Client: The target is the REM-1 domain of zebrafish serine/threonine-protein kinase N2: DTPKSETRMSTNSNRLAALKKQADIELKVKQGAEDMIQMYSNGSSKDRKLLAAAQQMLQDSKTKIEFIRMQILKASQTSEI

The starting antibody Fv, with heavy (HC) and light (LC) chains each numbered sequentially, is: VH: QVQLQESGPGLVKPSETLSLTCTVSGFSVGVALLHWVRQAPGKGLEWLGVINDIGITGYNTPFTSRLTISVDTSKNQFSLKLSSVTAADTAVYYCARMQRGPLAHWGQGTLVTVSS VL: EIVLTQSPDFQSVTPKEKVTITCRASQSVSSNLHWYQQKPDQSPKLLIKHASTLQSGIPSRFSGSGSGTDFTLTINSLEAEDAATYYCQQNNNPPLTFGQGTKLEIK

Structure prediction before any mutation:
């Protein structure tokens, strides 16, 4: 309830907001990978490299989302004083 | 929320390169998949290709040698270049955003005429 | 490449009547079939997604049905503002393809 306490809570709130924005962006990247996989899963042999790239993008995005969610949890625990 | 706007020259000479930009406006670059679709005057819709947020592309087979689709996320812009154009490439060109399957958001379109 | 064939190509209709437009796919597209409305000098507008799901903001007089190869768009009570060209589109297989279009005019 002091100026220092509000400044610390405001700093954690800014970090949480930035992390949530990063998660939102990466969720859209994941959705794009899912749409591309759906589009190309019935494609010809010519589309094999594109499908594989989209599948890798999906896996990378899942990993990034999990990492961001762990950072959000850590930041949330810090702000619960 | 996401709004799309095509821009570029309306007249292109035969054998030259057609170059268009799709500008995305909204809170983020956030276009999951952006497609280019064209429509010749009085004709139906023709899919040209797709690009994702990191530049992975897929092209319709007739266009694979002439078409380049690219993205510049710092400018919220997607680009289309179609080389070696002929009168058959005269069309309204649309950019459109795919959202979980359908093309849910479309730009207003820009007419490109290929003529001497 | 999956060919989508619409029927009819053109229909002149009276307001308040029921209109049915069909789309036949050359091979199964499951439910990955979508319907668009395009008015003169405008971009296409999504009406129905995944064969039967009404897009937000679209009047309930529009409906869609079908799966696999045979799909139907229905306008249950036609209004004057529904005069337009209608397209089906599939994203089950690349390339994405559209039907040839069905033009509706008001009598």
């Amino acid at each position: 309830d002091t100026p220092k306490s509000e400044t610390r809570m405001s700093t954690n709130s800014n970090r949480l907001a930035a992390l949530k924005k990063q998660a939102d962006i990466e969720l859209k990247v994941k959705q794009g990978a899912e749409d591309m996989i759906q589009m190309y899963s019935n494609g010809s042999s010519k589309d094999r490299k594109l499908l594989a790239a989209a599948q890798q993008m999906l896996q990378d995005s899942k990993t990034k989302i999990e990492f961001i969610r762990m950072q959000i949890l850590k930041a949330s625990q810090t702000s619960e004083i | 929320q996401v709004q799309l706007q095509e821009s570029g020259p309306g007249l292109v000479k035969p054998s030259e390169t057609l170059s268009l930009t799709c500008t995305v406006s909204g809170f983020s670059v956030g276009v999951a998949l952006l497609h280019w679709v064209r429509q010749a005057p009085g004709k139906g819709l023709e899919w040209l290709g797709v690009i994702n947020d990191i530049g992975i592309t897929g092209y319709n087979t007739p266009f694979t040698s002439r078409l380049t689709i690219s993205v510049d996320t710092s400018k919220n812009q997607f680009s289309l270049k179609l080389s070696s154009v002929t009168a058959a490439d005269t069309a309204v060109y649309y950019c459109a955003r795919m959202q979980r399957g359908p093309l849910a958001h479309w730009g207003q379109g820009t007419l490109v005429t290929v003529s001497s | 490449e999956i060919v989508l064939t619409q029927s009819p190509d053109f229909q002149s209709v009276t307001p308040k009547e029921k209109v049915t437009i069909t789309c036949r796919a050359s091979q199964s597209v499951s439910s990955n079939l979508h319907w668009y409305q395009q008015k003169p000098d405008q971009s296409p507008k999504l009406l129905i997604k995944h064969a039967s799901t009404l897009q937000s903001g679209i009047p309930s007089r529009f409906s869609g049905s079908g799966s696999g190869t045979d799909f139907t768009l229905t306008i249950n009570s036609l209004e004057a503002e529904d005069a337009a060209t209608y397209y089906c589109q599939q994203n089950n297989n690349p390339p994405l393809t559209f039907g040839q279009g069905t033009k509706l005019e008001i009598k």

All structures and binding outcomes here are predictions, with no measurements behind them.

How does the first round, HC Gly30→Tyr + HC Arg100→Gln, fare?

Consultant: It probably ranks lower, so the start remains the running best. HC Gly30 only grazes target Lys28, while HC Arg100 rests on target Gln31 and hydrogen-bonds through its backbone to Asp35. The variant cannot be placed reliably, so its contacts are unknown.

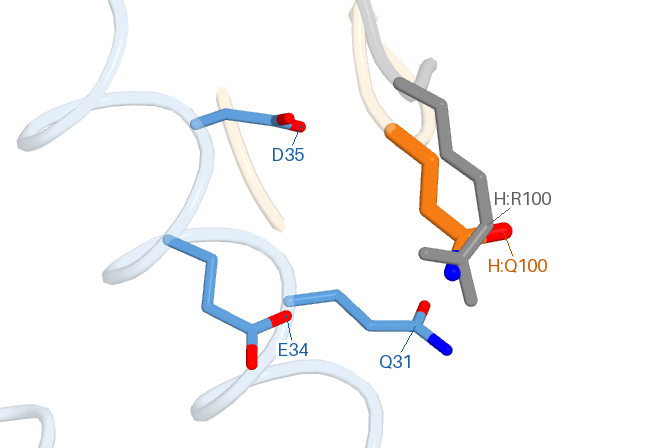
HC Arg100→Gln near target Gln31, Glu34 and Asp35, with the old side chain gray, the new orange and the target blue. These views use one predicted model apiece and draw its polar contacts as dashes; the text follows the consensus of the predictions, so the two can differ.

Client: What about HC Asn52→Phe + HC Ile54→Lys?

Consultant: It scores far above the start and becomes the running best. HC Asn52 touches target Met36 and Met57, whereas Phe spreads across Val29, Gly32, Ala33 and Met57. HC Lys54 loses isoleucine's contact with target Met57. The small glycine and alanine plausibly leave room for a ring against the helix, though neither substitution is isolated.

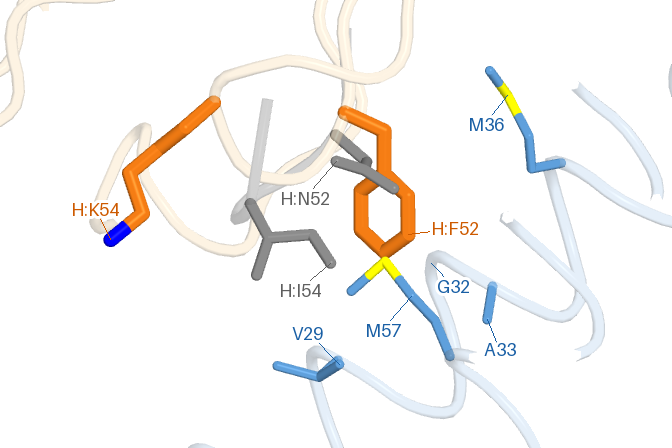
HC Asn52→Phe + HC Ile54→Lys with target Val29, Gly32, Ala33, Met36 and Met57.

Client: And HC Val31→Gly + LC Pro94→Arg?

Consultant: The calculation strongly disfavors it. Glycine gives up most of HC Val31's packing against target Lys28 and Val29. LC Arg94 keeps target Tyr40, loses Gly43, and gains a salt bridge to Asp47 and a backbone hydrogen bond to Met39. HC His35 also leaves target Met39, so lost packing may outweigh the polar gains.

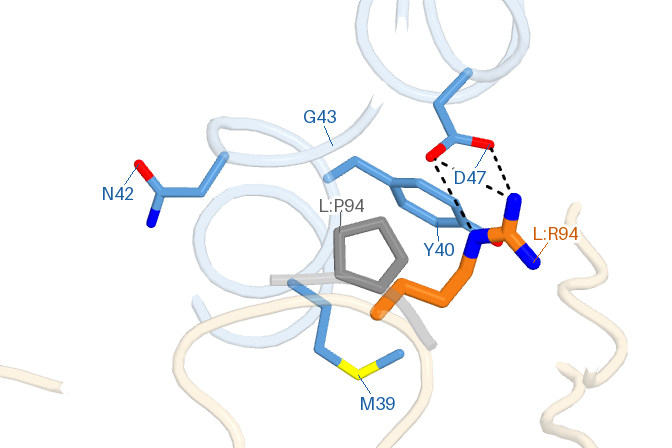
LC Pro94→Arg with target Met39, Tyr40, Gly43 and Asp47.

Client: How does HC Gly58→Val + HC Gly101→Arg compare?

Consultant: It ranks far lower. HC Gly58 skims target Tyr40 and Leu50, and the HC Gly101 backbone bonds to target Asp35. Either site may lack room for a side chain, but no dependable model of the variant shows this.

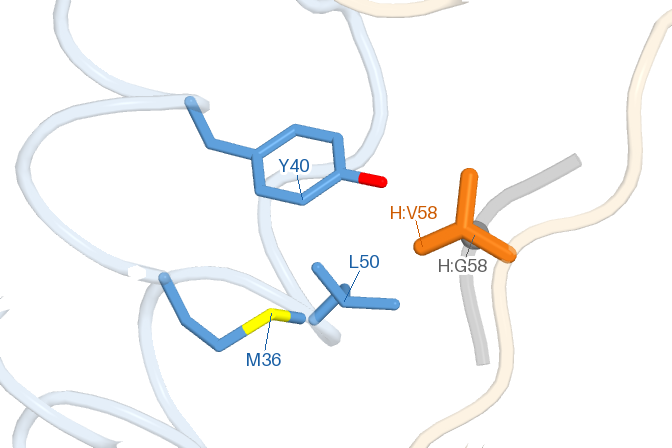
HC Gly58→Val near target Met36, Tyr40 and Leu50.

Client: What of HC Phe52→Asn + LC Pro94→Val?

Consultant: The pair is predicted to impair binding. HC Asn52 reaches only target Met36, surrendering the ring's broad footprint. LC Val94 keeps target Tyr40 and trades Gly43 for packing and a backbone hydrogen bond with Met39. The missing ring seems the likelier cost.

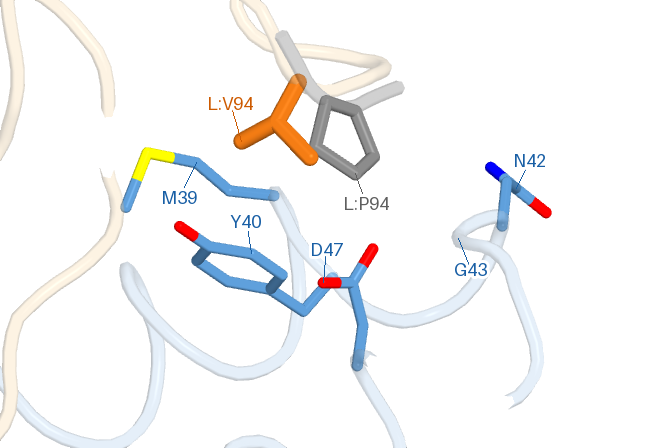
LC Pro94→Val with target Met39, Tyr40 and Gly43.

Client: And HC Asp53→Trp + LC Asn92→Val?

Consultant: This scores below the running best. HC Trp53 adds target Val29 to aspartate's Met57 contact, but LC Val92 loses the backbone hydrogen bond to target Asn42, and LC Asn93 loses its bond there too. The extra packing may not repay those losses.

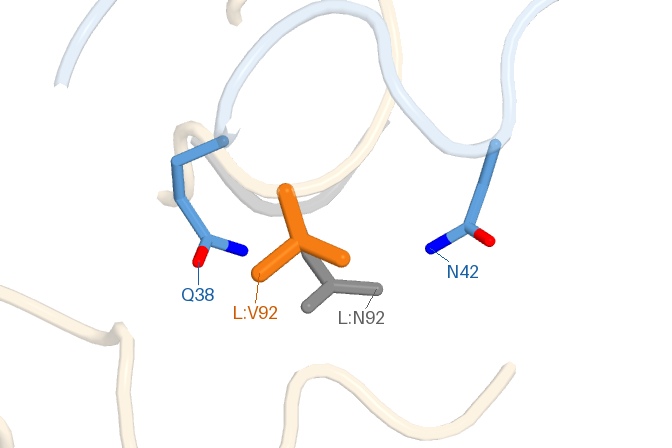
LC Asn92→Val beside target Gln38 and Asn42.

Client: What does HC Asp53→His + LC Asn91→Ser do?

Consultant: It is predicted to improve binding, and both substitutions carry forward. HC His53 keeps target Met57 and adds Val29, while LC position 91 is marginal before and after. HC Arg100 gains a salt bridge to target Glu34, and HC Lys54 reaches target Met57, though near the like-charged Lys64. A modest, largely neutral ring may suit this hydrophobic patch better than a carboxylate, but the serine could contribute.

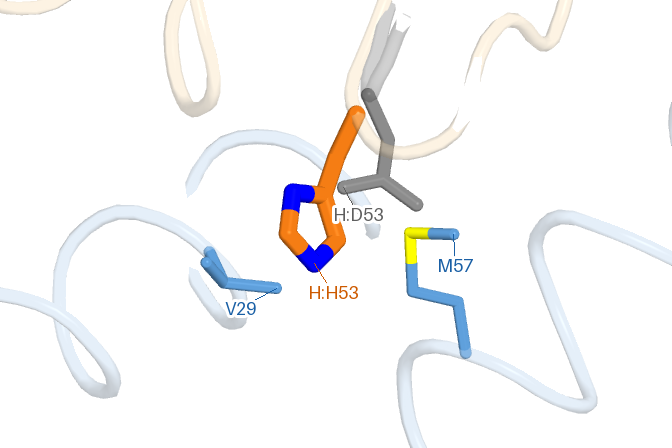
HC Asp53→His with target Val29 and Met57.

Client: How about HC His53→Phe + LC Pro94→Val?

Consultant: That ranks slightly lower. HC Phe53 meets target Val29 and Met57 just as histidine does, and LC Val94 again exchanges target Gly43 for Met39. HC Lys54 slips off target Met57 and HC Ile56 off target Ala53, possibly explaining the small drop.

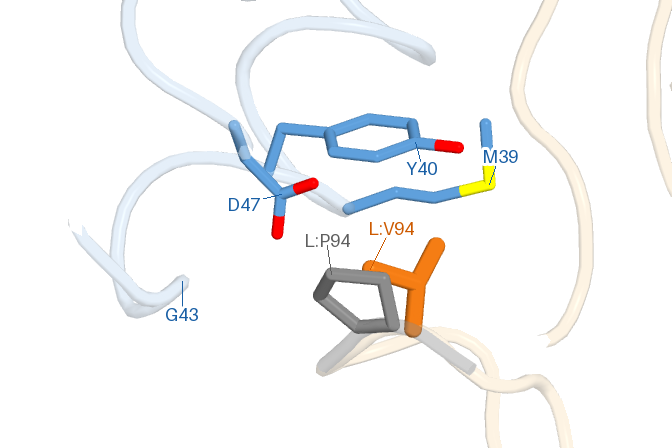
LC Pro94→Val near target Met39, Tyr40, Gly43 and Asp47.

Client: And LC Asn92→Tyr alone?

Consultant: It is predicted to be mildly harmful. Tyrosine leans on target Asn42, which asparagine only brushes in the running best. Its bulk may disturb the loop, since the hydrogen bond from LC Asn93 shifts from the backbone of target Asn42 to that of Gly43.

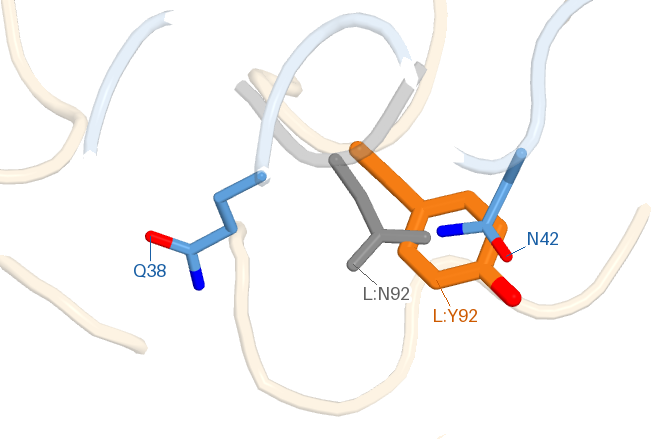
LC Asn92→Tyr beside target Gln38 and Asn42.

Client: What happens with HC Phe52→Asn + HC Thr57→Tyr?

Consultant: The calculation disfavors it. HC Asn52 retains target Met57 but loses Val29, Gly32, Ala33 and Met36. Either residue at HC position 57 hardly reaches target Leu50, so suspicion again falls on removing the ring.

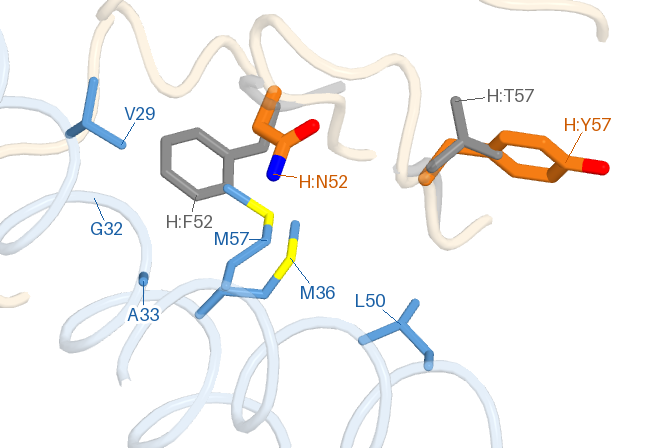
HC Phe52→Asn + HC Thr57→Tyr with target Val29, Gly32, Ala33, Met36, Leu50 and Met57.

Client: And HC Leu33→Tyr + HC Ile56→His?

Consultant: It scores below the running best. HC Tyr33 keeps target Gly32 and Met36, exchanges Asp35 for Met57 and bonds to the Ala33 backbone. Meanwhile HC Phe52 loses target Gly32 and Ala33, suggesting that the rings compete for space. HC His56 holds only target Ala53, where isoleucine also covers Leu50 and Met57.

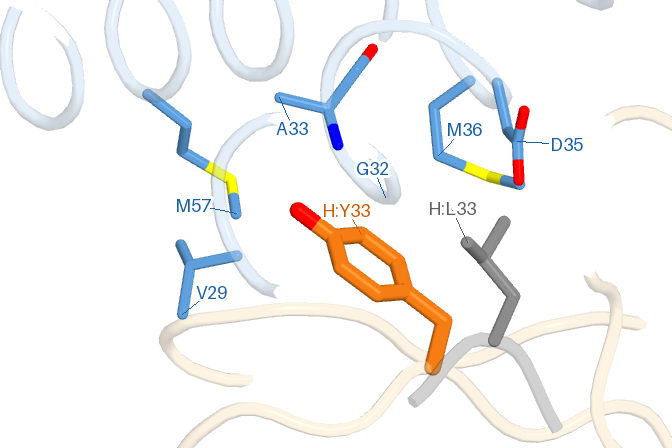
HC Leu33→Tyr with target Gly32, Ala33, Asp35, Met36 and Met57.

Client: Where does HC Met98→Tyr + LC Asn92→Leu land?

Consultant: It ranks lower. HC position 98 still sits against target Met39, and LC position 92 remains peripheral, so their own contacts explain little. Elsewhere, HC Val31 loses target Val29, and HC Arg100 its salt bridge to target Glu34.

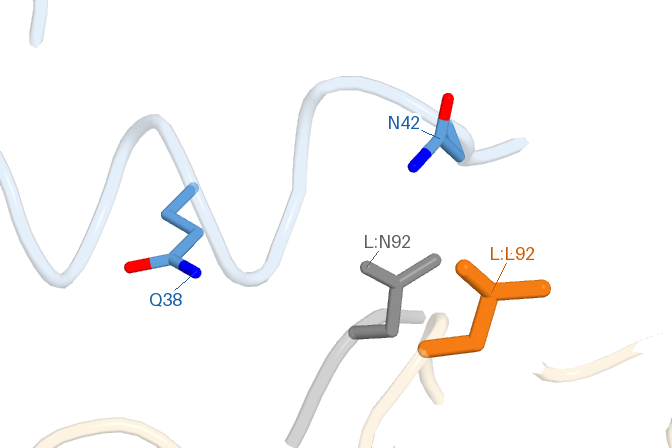
LC Asn92→Leu beside target Gln38 and Asn42.

Client: What about HC Leu33→Val?

Consultant: The calculation favors it, making it the running best. Valine keeps target Gly32 and Met36 but releases Asp35, which now meets HC Met98 and bonds to the HC Gly101 backbone. The shorter side chain may let the third HC loop settle against the helix, even though HC Arg100 loses salt bridges to target Glu34 and Asp35.

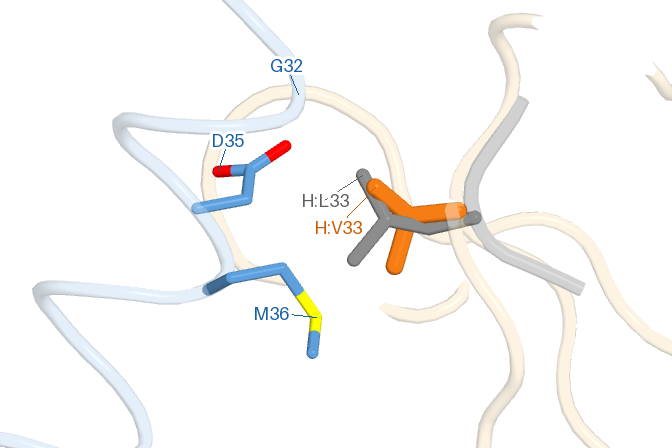
HC Leu33→Val with target Gly32, Asp35 and Met36.

Client: And HC His53→Phe + LC Asn92→His?

Consultant: Together they are predicted to impair binding. HC Phe53 preserves the contacts with target Val29 and Met57. LC His92 bonds to target Asn42 through its side chain instead of its backbone, while LC Asn93 loses its bond to that residue. The rearrangement may be costly, but the two effects cannot be separated.

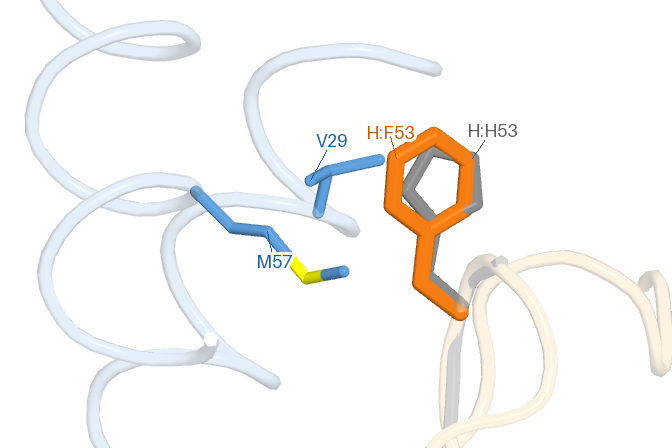
HC His53→Phe with target Val29 and Met57.

Client: How does HC Met98→Gln + LC Pro94→Val do?

Consultant: It is predicted to be harmless, ranking about level, and the running best stands. HC Gln98 covers target Asp35 and Met39 as methionine does. LC Val94 again swaps target Gly43 for Met39 while keeping Tyr40, so gains and losses may cancel.

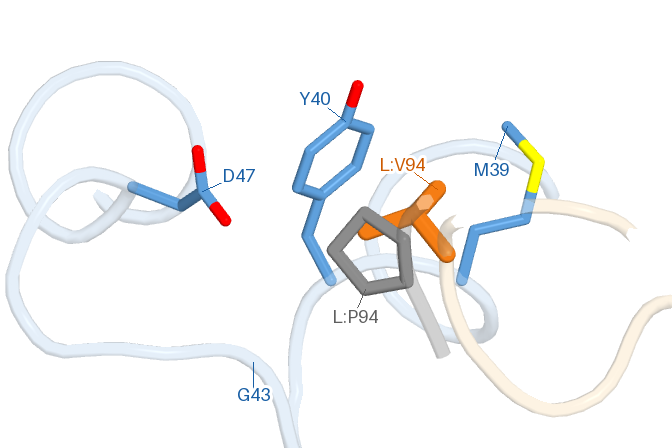
LC Pro94→Val among target Met39, Tyr40, Gly43 and Asp47.

Client: Which design ranks highest overall?

Consultant: The one carrying HC Leu33→Val + HC Asn52→Phe + HC Asp53→His + HC Ile54→Lys + LC Asn91→Ser. It scores far above the start, with a confidently predicted interface: VH: QVQLQESGPGLVKPSETLSLTCTVSGFSVGVAVLHWVRQAPGKGLEWLGVIFHKGITGYNTPFTSRLTISVDTSKNQFSLKLSSVTAADTAVYYCARMQRGPLAHWGQGTLVTVSS VL: EIVLTQSPDFQSVTPKEKVTITCRASQSVSSNLHWYQQKPDQSPKLLIKHASTLQSGIPSRFSGSGSGTDFTLTINSLEAEDAATYYCQQSNNPPLTFGQGTKLEIK

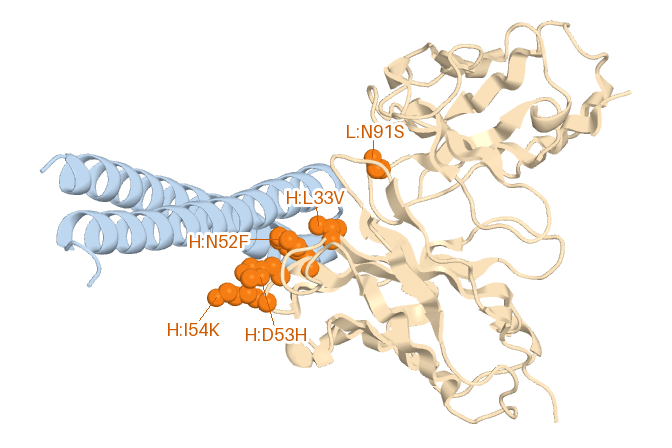
The final complex, with the target pale blue, the binder pale orange and side chains differing from the start as orange spheres.

Client: So what does this target want from a binder?

Consultant: The predictions favor closely fitted hydrophobic cover for its helices. That means phenylalanine at HC 52 over target Gly32 and Ala33, a compact valine beside it at HC 33, and histidine at HC 53 against target Val29 and Met57. Of these, only the valine's benefit is isolated. HC Val31 and HC Ile56 extend the patch, while HC His35, HC Trp47, HC Val50, HC Met98 and LC Leu96 surround target Met39.

At the polar edges, the predictions favor hydrogen bonds from the HC Arg100 and HC Gly101 backbones to target Asp35, and from LC Asn92 and LC Asn93 to target Asn42. Glutamine at HC 98 with valine at LC 94 appears tolerated.

Mostly on evidence from paired substitutions, they discourage removing the HC 52 ring, crowding it from HC 33, enlarging the glycines at HC 58 and 101, replacing LC Asn92, or combining HC Gly31 with LC Arg94. An added salt bridge alone is no assurance of better predicted binding.